Mutating an antibody Fv against an AIG2-like domain protein

The starting design was an antibody Fv modelled against a gamma-glutamylcyclotransferase AIG2-like domain-containing protein from Verrucomicrobiota. Its VH sat on a short helix and the flanking loops, while its VL lay along a neighbouring strand and reached the target's N-terminus.

Target sequence: MNDELKTRVFVYGTLKPGGRYHEKFCGGFNFQFQPAKVRGQLFDFPHLNYPGATEVQNNWIQGMLLLFAEPPSQVLPALDELEGFSPDREPQLNEYYRKEVPVYDQDSEKSIGQGWCYFMNQERICKDGGIPISAGSWEEGEPA

Starting design: VH: EVQLQQSGTVLARPGTSVKMSCKASGYTFTYFLMHWVKQRPGQGLEWIGSINPRNGNTNYKQKFKGKAKLTAVTSASTAYMEVNSLTNEDSAVYYCTRNYYGVPFGYWGQGTLVTVSA VL: DIQMTQTTSSLSASLGDRVTIGCRASQDIRKQLNWYQQKPDGAVRLLIYYASKLQSGVPSRFSGSGSGTHFSLTISNLEQEDIGTYFCHQNFNFPLTFGSGTKLEIK

The predicted pose of the binder on its target:
Amino acid sequence: MNDELKTRVFVYGTLKPGGRYHEKFCGGFNFQFQPAKVRGQLFDFPHLNYPGATEVQNNWIQGMLLLFAEPPSQVLPALDELEGFSPDREPQLNEYYRKEVPVYDQDSEKSIGQGWCYFMNQERICKDGGIPISAGSWEEGEPA
Amino acid sequence: EVQLQQSGTVLARPGTSVKMSCKASGYTFTYFLMHWVKQRPGQGLEWIGSINPRNGNTNYKQKFKGKAKLTAVTSASTAYMEVNSLTNEDSAVYYCTRNYYGVPFGYWGQGTLVTVSA
Amino acid sequence: DIQMTQTTSSLSASLGDRVTIGCRASQDIRKQLNWYQQKPDGAVRLLIYYASKLQSGVPSRFSGSGSGTHFSLTISNLEQEDIGTYFCHQNFNFPLTFGSGTKLEIK
């Protein structure tokens, strides 16, 4: 097992390799990726061009596990910035929250350990007009 | 389009240093690691190390610690590598290469040939 | 350090042939295996990443397979432009390491 990989983050939206925020927030780190999935329900916000997710356990969210060489103290603050999360902020001002969850290999469905994942409360999904994505995979919309 | 334009061929004497450059264009320079790779004549590729241009942090293969020095000047979108105490073993083509979405060597410069005269 | 072994150093084939180039890792690297092509003029490009994923702009006649310690690159319907040297590379652990390369010549 590679002990040099200190931070594991599952991404399903704009932070995926090729997504519009991936370069700014991930490109300066040393990481590997692995196609993966987690339990949850994925939602699209068509006019916002980014997705959200809830922790419901009856669906799959398709994405990528990013395995960073850098420690959580370097990686998570950078990603928190994009996701609008701060432990010092009023909870209602946080756009996403993060939690370590079981991650599974996309093809074999074998457990590949824990990873950080950003979720939204259902109340936020409803307020922002989230549309369920039954296939569990989100694609970035075309630029204007 | 991503382009990495490297400095020209260097003819150097043993015991001296060489500093070569890699000018980046077509992307935001501070968002990506820059790696450097060595290829001796007729041999394979060998990773030297990487630099994060935003903060200057480096990661070196052990044999190159103290031998190579990686730097970056963000205002010029240019990465540099200095190789010191040159010997014949340092005669090689040196590539700069940018990561591609988690793959270390996604885009490559054209290479800089360094020849250390016998 | 993880050693990447390409036992075939050179390979000669005809236009239209199907060619397979092997690569072996000294330990389990899962699918953290990439393939690079170096043209005769020295230009290098990424072909395959994560063992089997095709880089954008690379012809579909290139494919990769394998997991763990044994990997292969396959070129179907060989074309003149495929002349060059092919390197496997692992990004599972530092230091990042390459295979010794397989030179492909076309008769």

Numbering runs sequentially along each chain rather than by an antibody scheme, and binder residues are marked VH or VL. All structures and binding effects here were computed and would need experiments to confirm them. Each variant was compared with the parent, the best design up to that point.

VH N52K changed a CDR-H2 asparagine that packed on target G28 and hydrogen-bonded to its backbone. The predicted consequence was greatly weakened binding. No reliable pose emerged, perhaps because lysine is too long to make the same close bond.

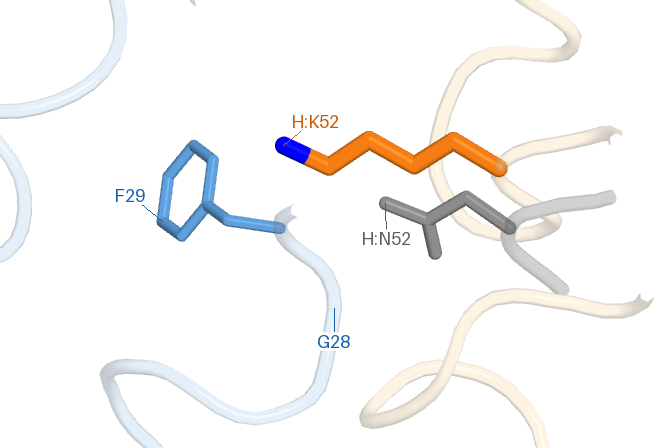
VH N52K near target G28 and F29, with the old side chain gray, the new one orange and target residues blue. These views use one predicted model apiece and draw its polar contacts as dashes; the discussion ignores those that don't recur across predictions.

VL Y50I replaced a CDR-L2 tyrosine that lay against target F33, Q34 and P35. Benchmarked against the parent, the variant ranked far lower for predicted binding and could not be placed with confidence. A branched isoleucine probably could not cover this stretch of strand as a flat ring did.

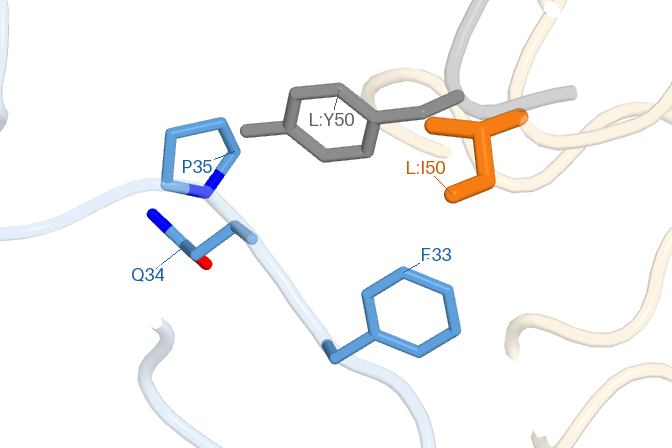
VL Y50I near target F33, Q34 and P35.

VH N52D put a carboxylate in place of the amide bonded to target G28. For this binder, the mutation was predicted to hinder binding severely, and the pose became uncertain. Aspartate matches asparagine in size but cannot donate a side-chain hydrogen bond. Together with the lysine result, this suggested a need for a short, neutral donor.

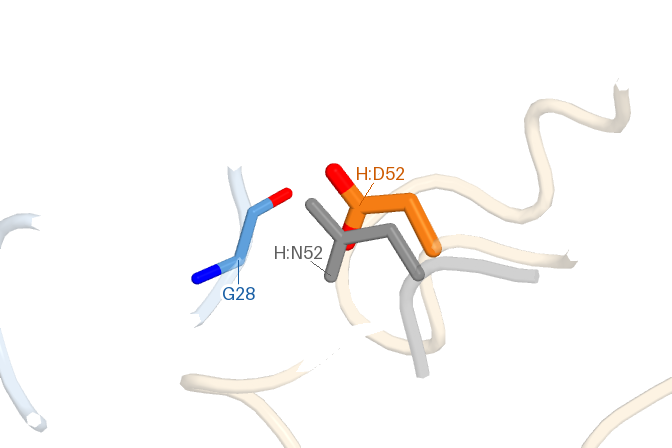
VH N52D, overlaid on the parent's pose, near target G28.

VL R30Q removed a CDR-L1 arginine that had no consistent contact with the target. Under this mutation, modelled affinity moved sharply downward, leaving no dependable pose. The contacts did not explain the loss.

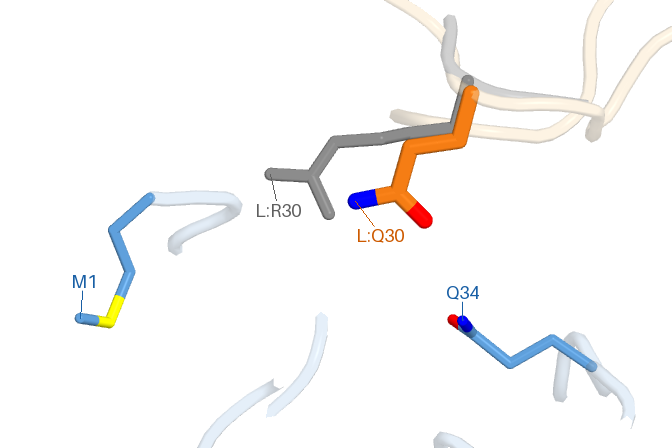
VL R30Q near target M1 and Q34.

VL F94W enlarged a CDR-L3 residue that packed on target E4 and N30 and hydrogen-bonded to E4 through its own backbone. Basically, the mutation pushed predicted binding far downward. No convincing complex formed, possibly because the indole was too bulky for the space.

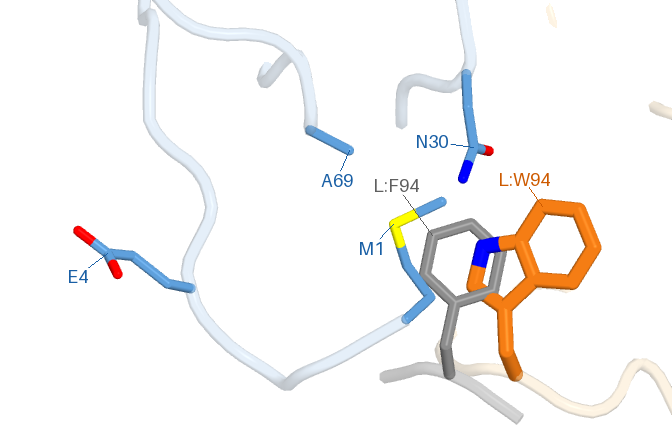
VL F94W near target M1, E4, N30 and A69.

VL N93S shortened the adjacent asparagine, which packed against target N2 and hydrogen-bonded to it. The computed consequence was strengthened binding, and this variant became the parent. Serine only grazed target N2 and Q32. The lost bond may have been worth little, with a smaller residue letting the loop settle more comfortably.

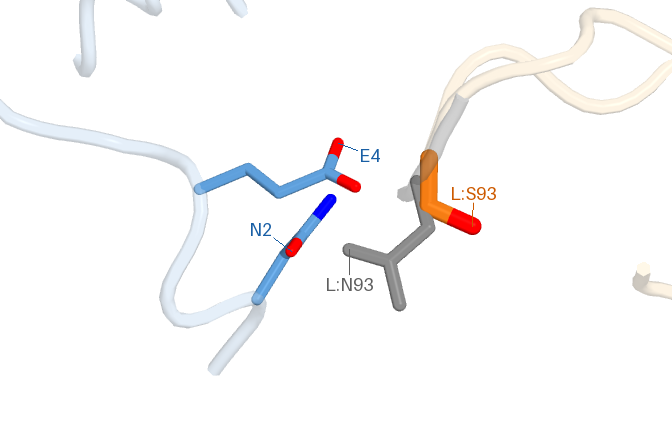
VL N93S near target N2 and E4.

VH N52K was then tested on the new parent, again replacing the asparagine bonded to target G28. Against that parent, it ranked far lower for predicted binding and lacked a reliable pose. The serine in VL had not made lysine any more acceptable here.

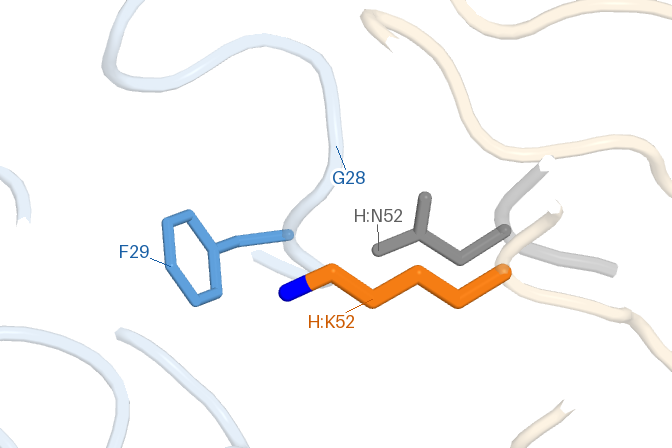
VH N52K in the VL N93S background, near target G28 and F29.

VH N57L altered a CDR-H2 residue that only brushed target Q74. The mutation was predicted to be roughly neutral for binding, and the parent was kept. Leucine made no lasting contact, which suggested a position too peripheral to matter much.

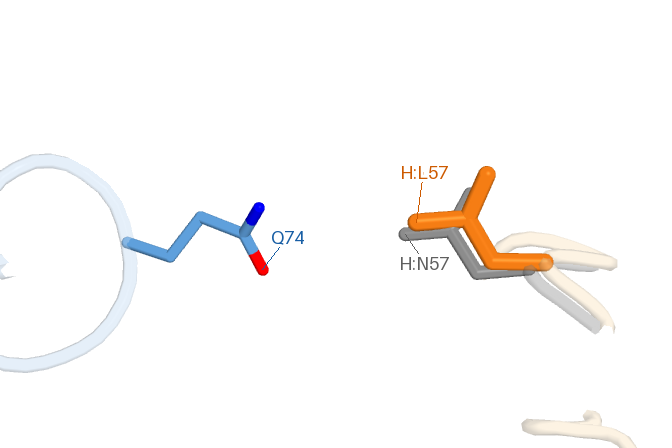
VH N57L near target Q74.

VL F94Y added a hydroxyl to a ring that, in this parent, packed on target N30 alone. With tyrosine there, modelled affinity moved steeply downward and no trustworthy pose remained. Both tyrosine and tryptophan add bulk and a polar group, so the site seemed to suit a plain phenyl ring.

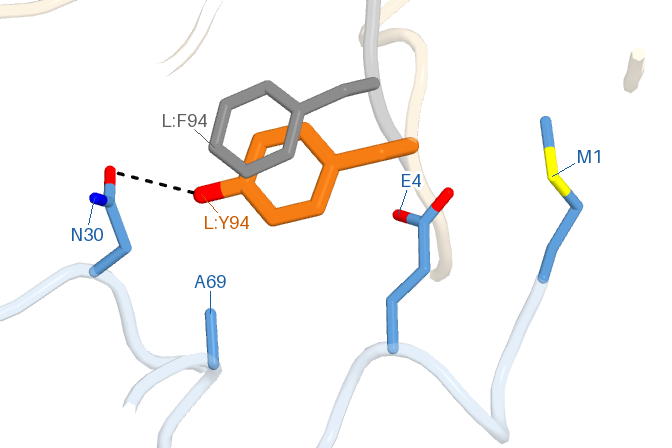
VL F94Y near target M1, E4, N30 and A69.

VH F32P replaced a CDR-H1 phenylalanine that rested on target E23. It pushed predicted binding strongly upward and was carried forward. Proline itself made only glancing contact with target G27 and G28, but the surrounding interface changed. VH R98 gained a salt bridge with target E23, the backbone of VH Y101 bonded to that same glutamate, and VH R54 bonded to the backbone of target K24.

In exchange, VH L33 lost its packing on target N30, VH N99 its bond to target G27, and VL Y50 its packing on target F33. Removing the ring probably opened the glutamate to polar partners, and proline may also have stiffened the loop.

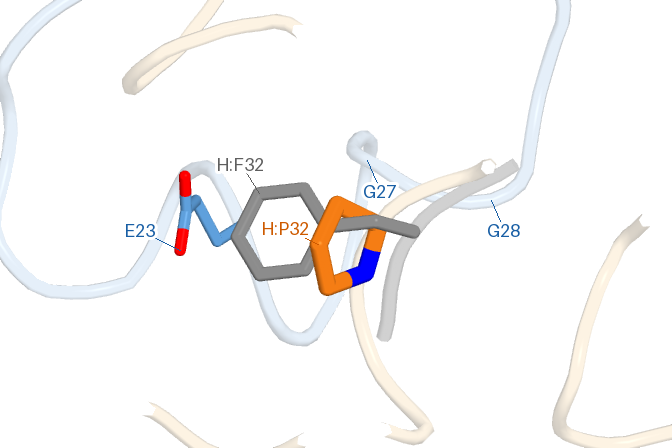
VH F32P near target E23, G27 and G28.

VH Y31R changed the preceding tyrosine, which packed on target E23 and K24 and shared a backbone-to-backbone hydrogen bond with target G28. The predicted consequence was much weaker binding, with no secure pose. Although arginine might have paired with the glutamate, it likely lost the ring's broad packing and brought a positive charge close to the target's lysine.

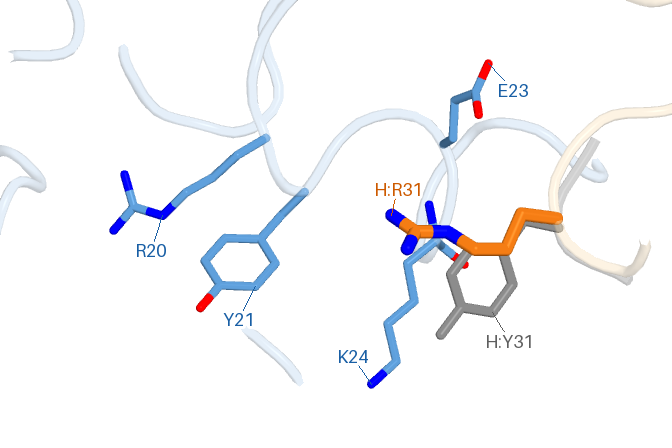
VH Y31R, overlaid on the parent's pose, near target R20, Y21, E23 and K24.

VL L96N made a CDR-L3 residue polar at a position with no regular target contact. Beside the parent, the variant ranked about equally for predicted binding and was not adopted. Asparagine also stayed clear of the target, which probably explained the indifference.

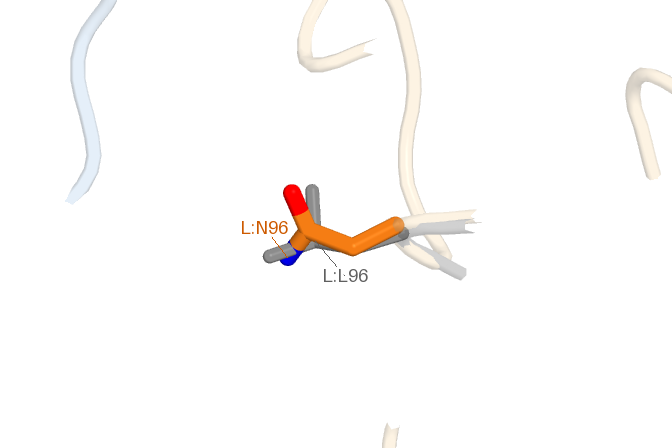
VL L96N, with no target residue close enough to be drawn.

VL F92Q replaced a CDR-L3 phenylalanine that packed on target N2 and hydrogen-bonded through its backbone to target Q32. For this binder, the change was about neutral in predicted binding, so the parent stood. Glutamine kept the backbone bond but lost the packing. VL R30 gained hydrogen bonds to target Q32 and Q34, while VH Y101 lost its backbone bond to target E23. These changes may have cancelled out.

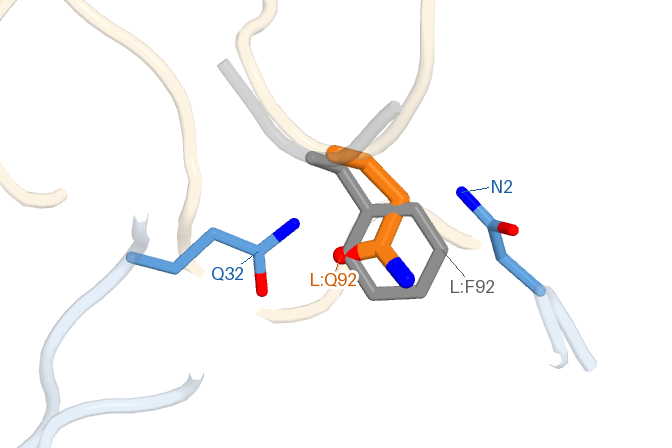
VL F92Q near target N2 and Q32.

VH Y100W enlarged a CDR-H3 tyrosine that lightly touched target E23. Under this mutation, computed affinity moved downward, and the parent was retained. Tryptophan made no closer contact. The bond from VH N99 to target G27 and the packing of VL Y50 on target F33 returned, but VH Y101 lost its backbone bond to target E23. The larger ring may have nudged the loop away from a more useful arrangement.

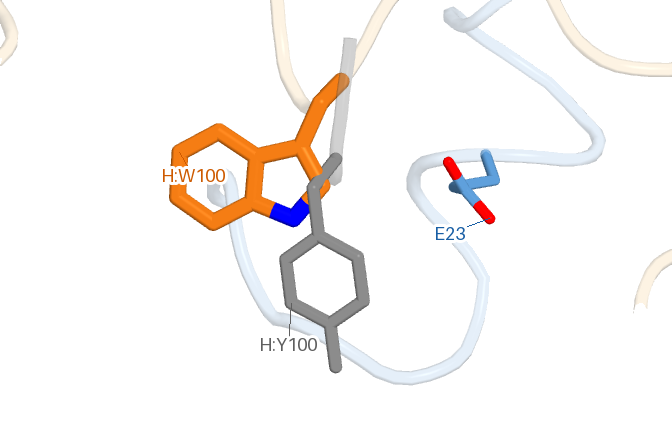
VH Y100W near target E23.

VH R54P removed the CDR-H2 arginine that hydrogen-bonded to the backbone of target K24. It pushed expected binding far downward, and no credible pose was found. Proline could not supply that bond and may also have distorted the loop carrying VH N52.

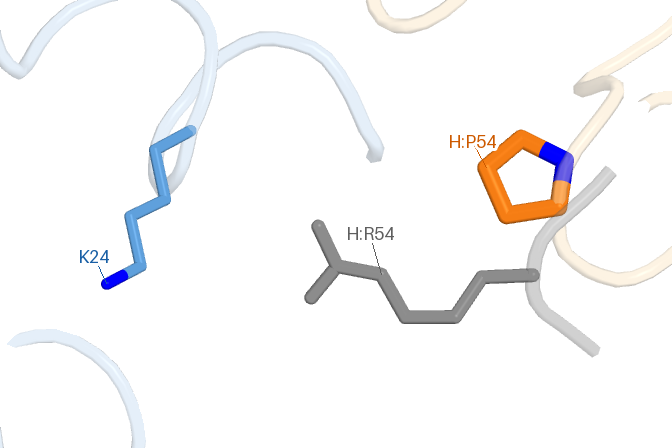
VH R54P near target K24.

VH Y101N shrank a CDR-H3 tyrosine that packed on target G18, H22 and E23 and used its backbone to bond to G18 and E23. The predicted consequence was stronger binding, and the mutation was kept. Asparagine packed on target P17 and G18, hydrogen-bonded to the G18 backbone and retained the backbone bond to E23. Elsewhere, VH L33 regained its packing on target N30, and VL N91 bonded to the backbone of target F31. A compact amide probably suited the exposed backbone of this loop and let both chains seat more closely.

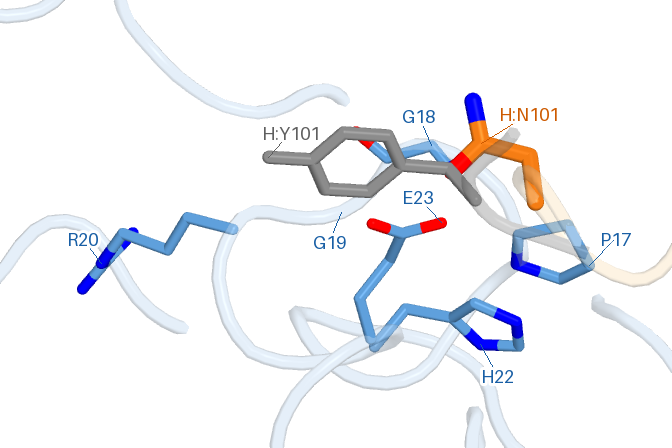
VH Y101N near target P17, G18, G19, R20, H22 and E23.

The best design overall combined VL N93S, VH F32P and VH Y101N. It ranked far above the start for predicted binding, with a confidently modelled interface.

Final design: VH: EVQLQQSGTVLARPGTSVKMSCKASGYTFTYPLMHWVKQRPGQGLEWIGSINPRNGNTNYKQKFKGKAKLTAVTSASTAYMEVNSLTNEDSAVYYCTRNYNGVPFGYWGQGTLVTVSA VL: DIQMTQTTSSLSASLGDRVTIGCRASQDIRKQLNWYQQKPDGAVRLLIYYASKLQSGVPSRFSGSGSGTHFSLTISNLEQEDIGTYFCHQNFSFPLTFGSGTKLEIK

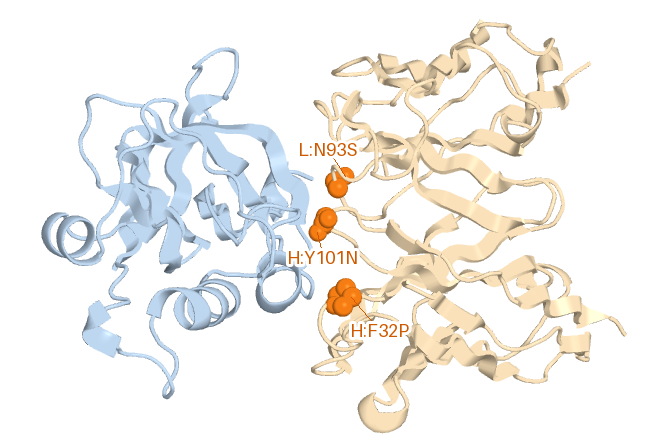
The final complex, with the target pale blue, the binder pale orange and the side chains that differ from the start as orange spheres.

For this target, the predictions favored polar partners for E23 and for the exposed backbone around it. That meant VH R98 for the salt bridge, proline rather than phenylalanine at VH 32, and a small amide at VH 101 against the target's P17–G18 loop. It also meant asparagine at VH 52 and arginine at VH 54, bonding to the backbone of target G28 and K24, with VH L33 lying along target G27 to N30.

Aromatic rings were favored at VH 31 over target E23 and K24, at VL 50 over target Q34 and P35, and at VL 94, as phenylalanine, against target N30. VL Y49 covered target F33, and VL Q32, N91 and F92 hydrogen-bonded along the same strand. Serine was preferred at VL 93, while VH 57, VL 92 and VL 96 each tolerated the one substitution tried. The predictions argued against charge at VH 52, arginine at VH 31, proline at VH 54, isoleucine at VL 50, larger rings at VL 94 or VH 100, and glutamine in place of VL R30, even though that arginine had no consistent target contact when it was mutated.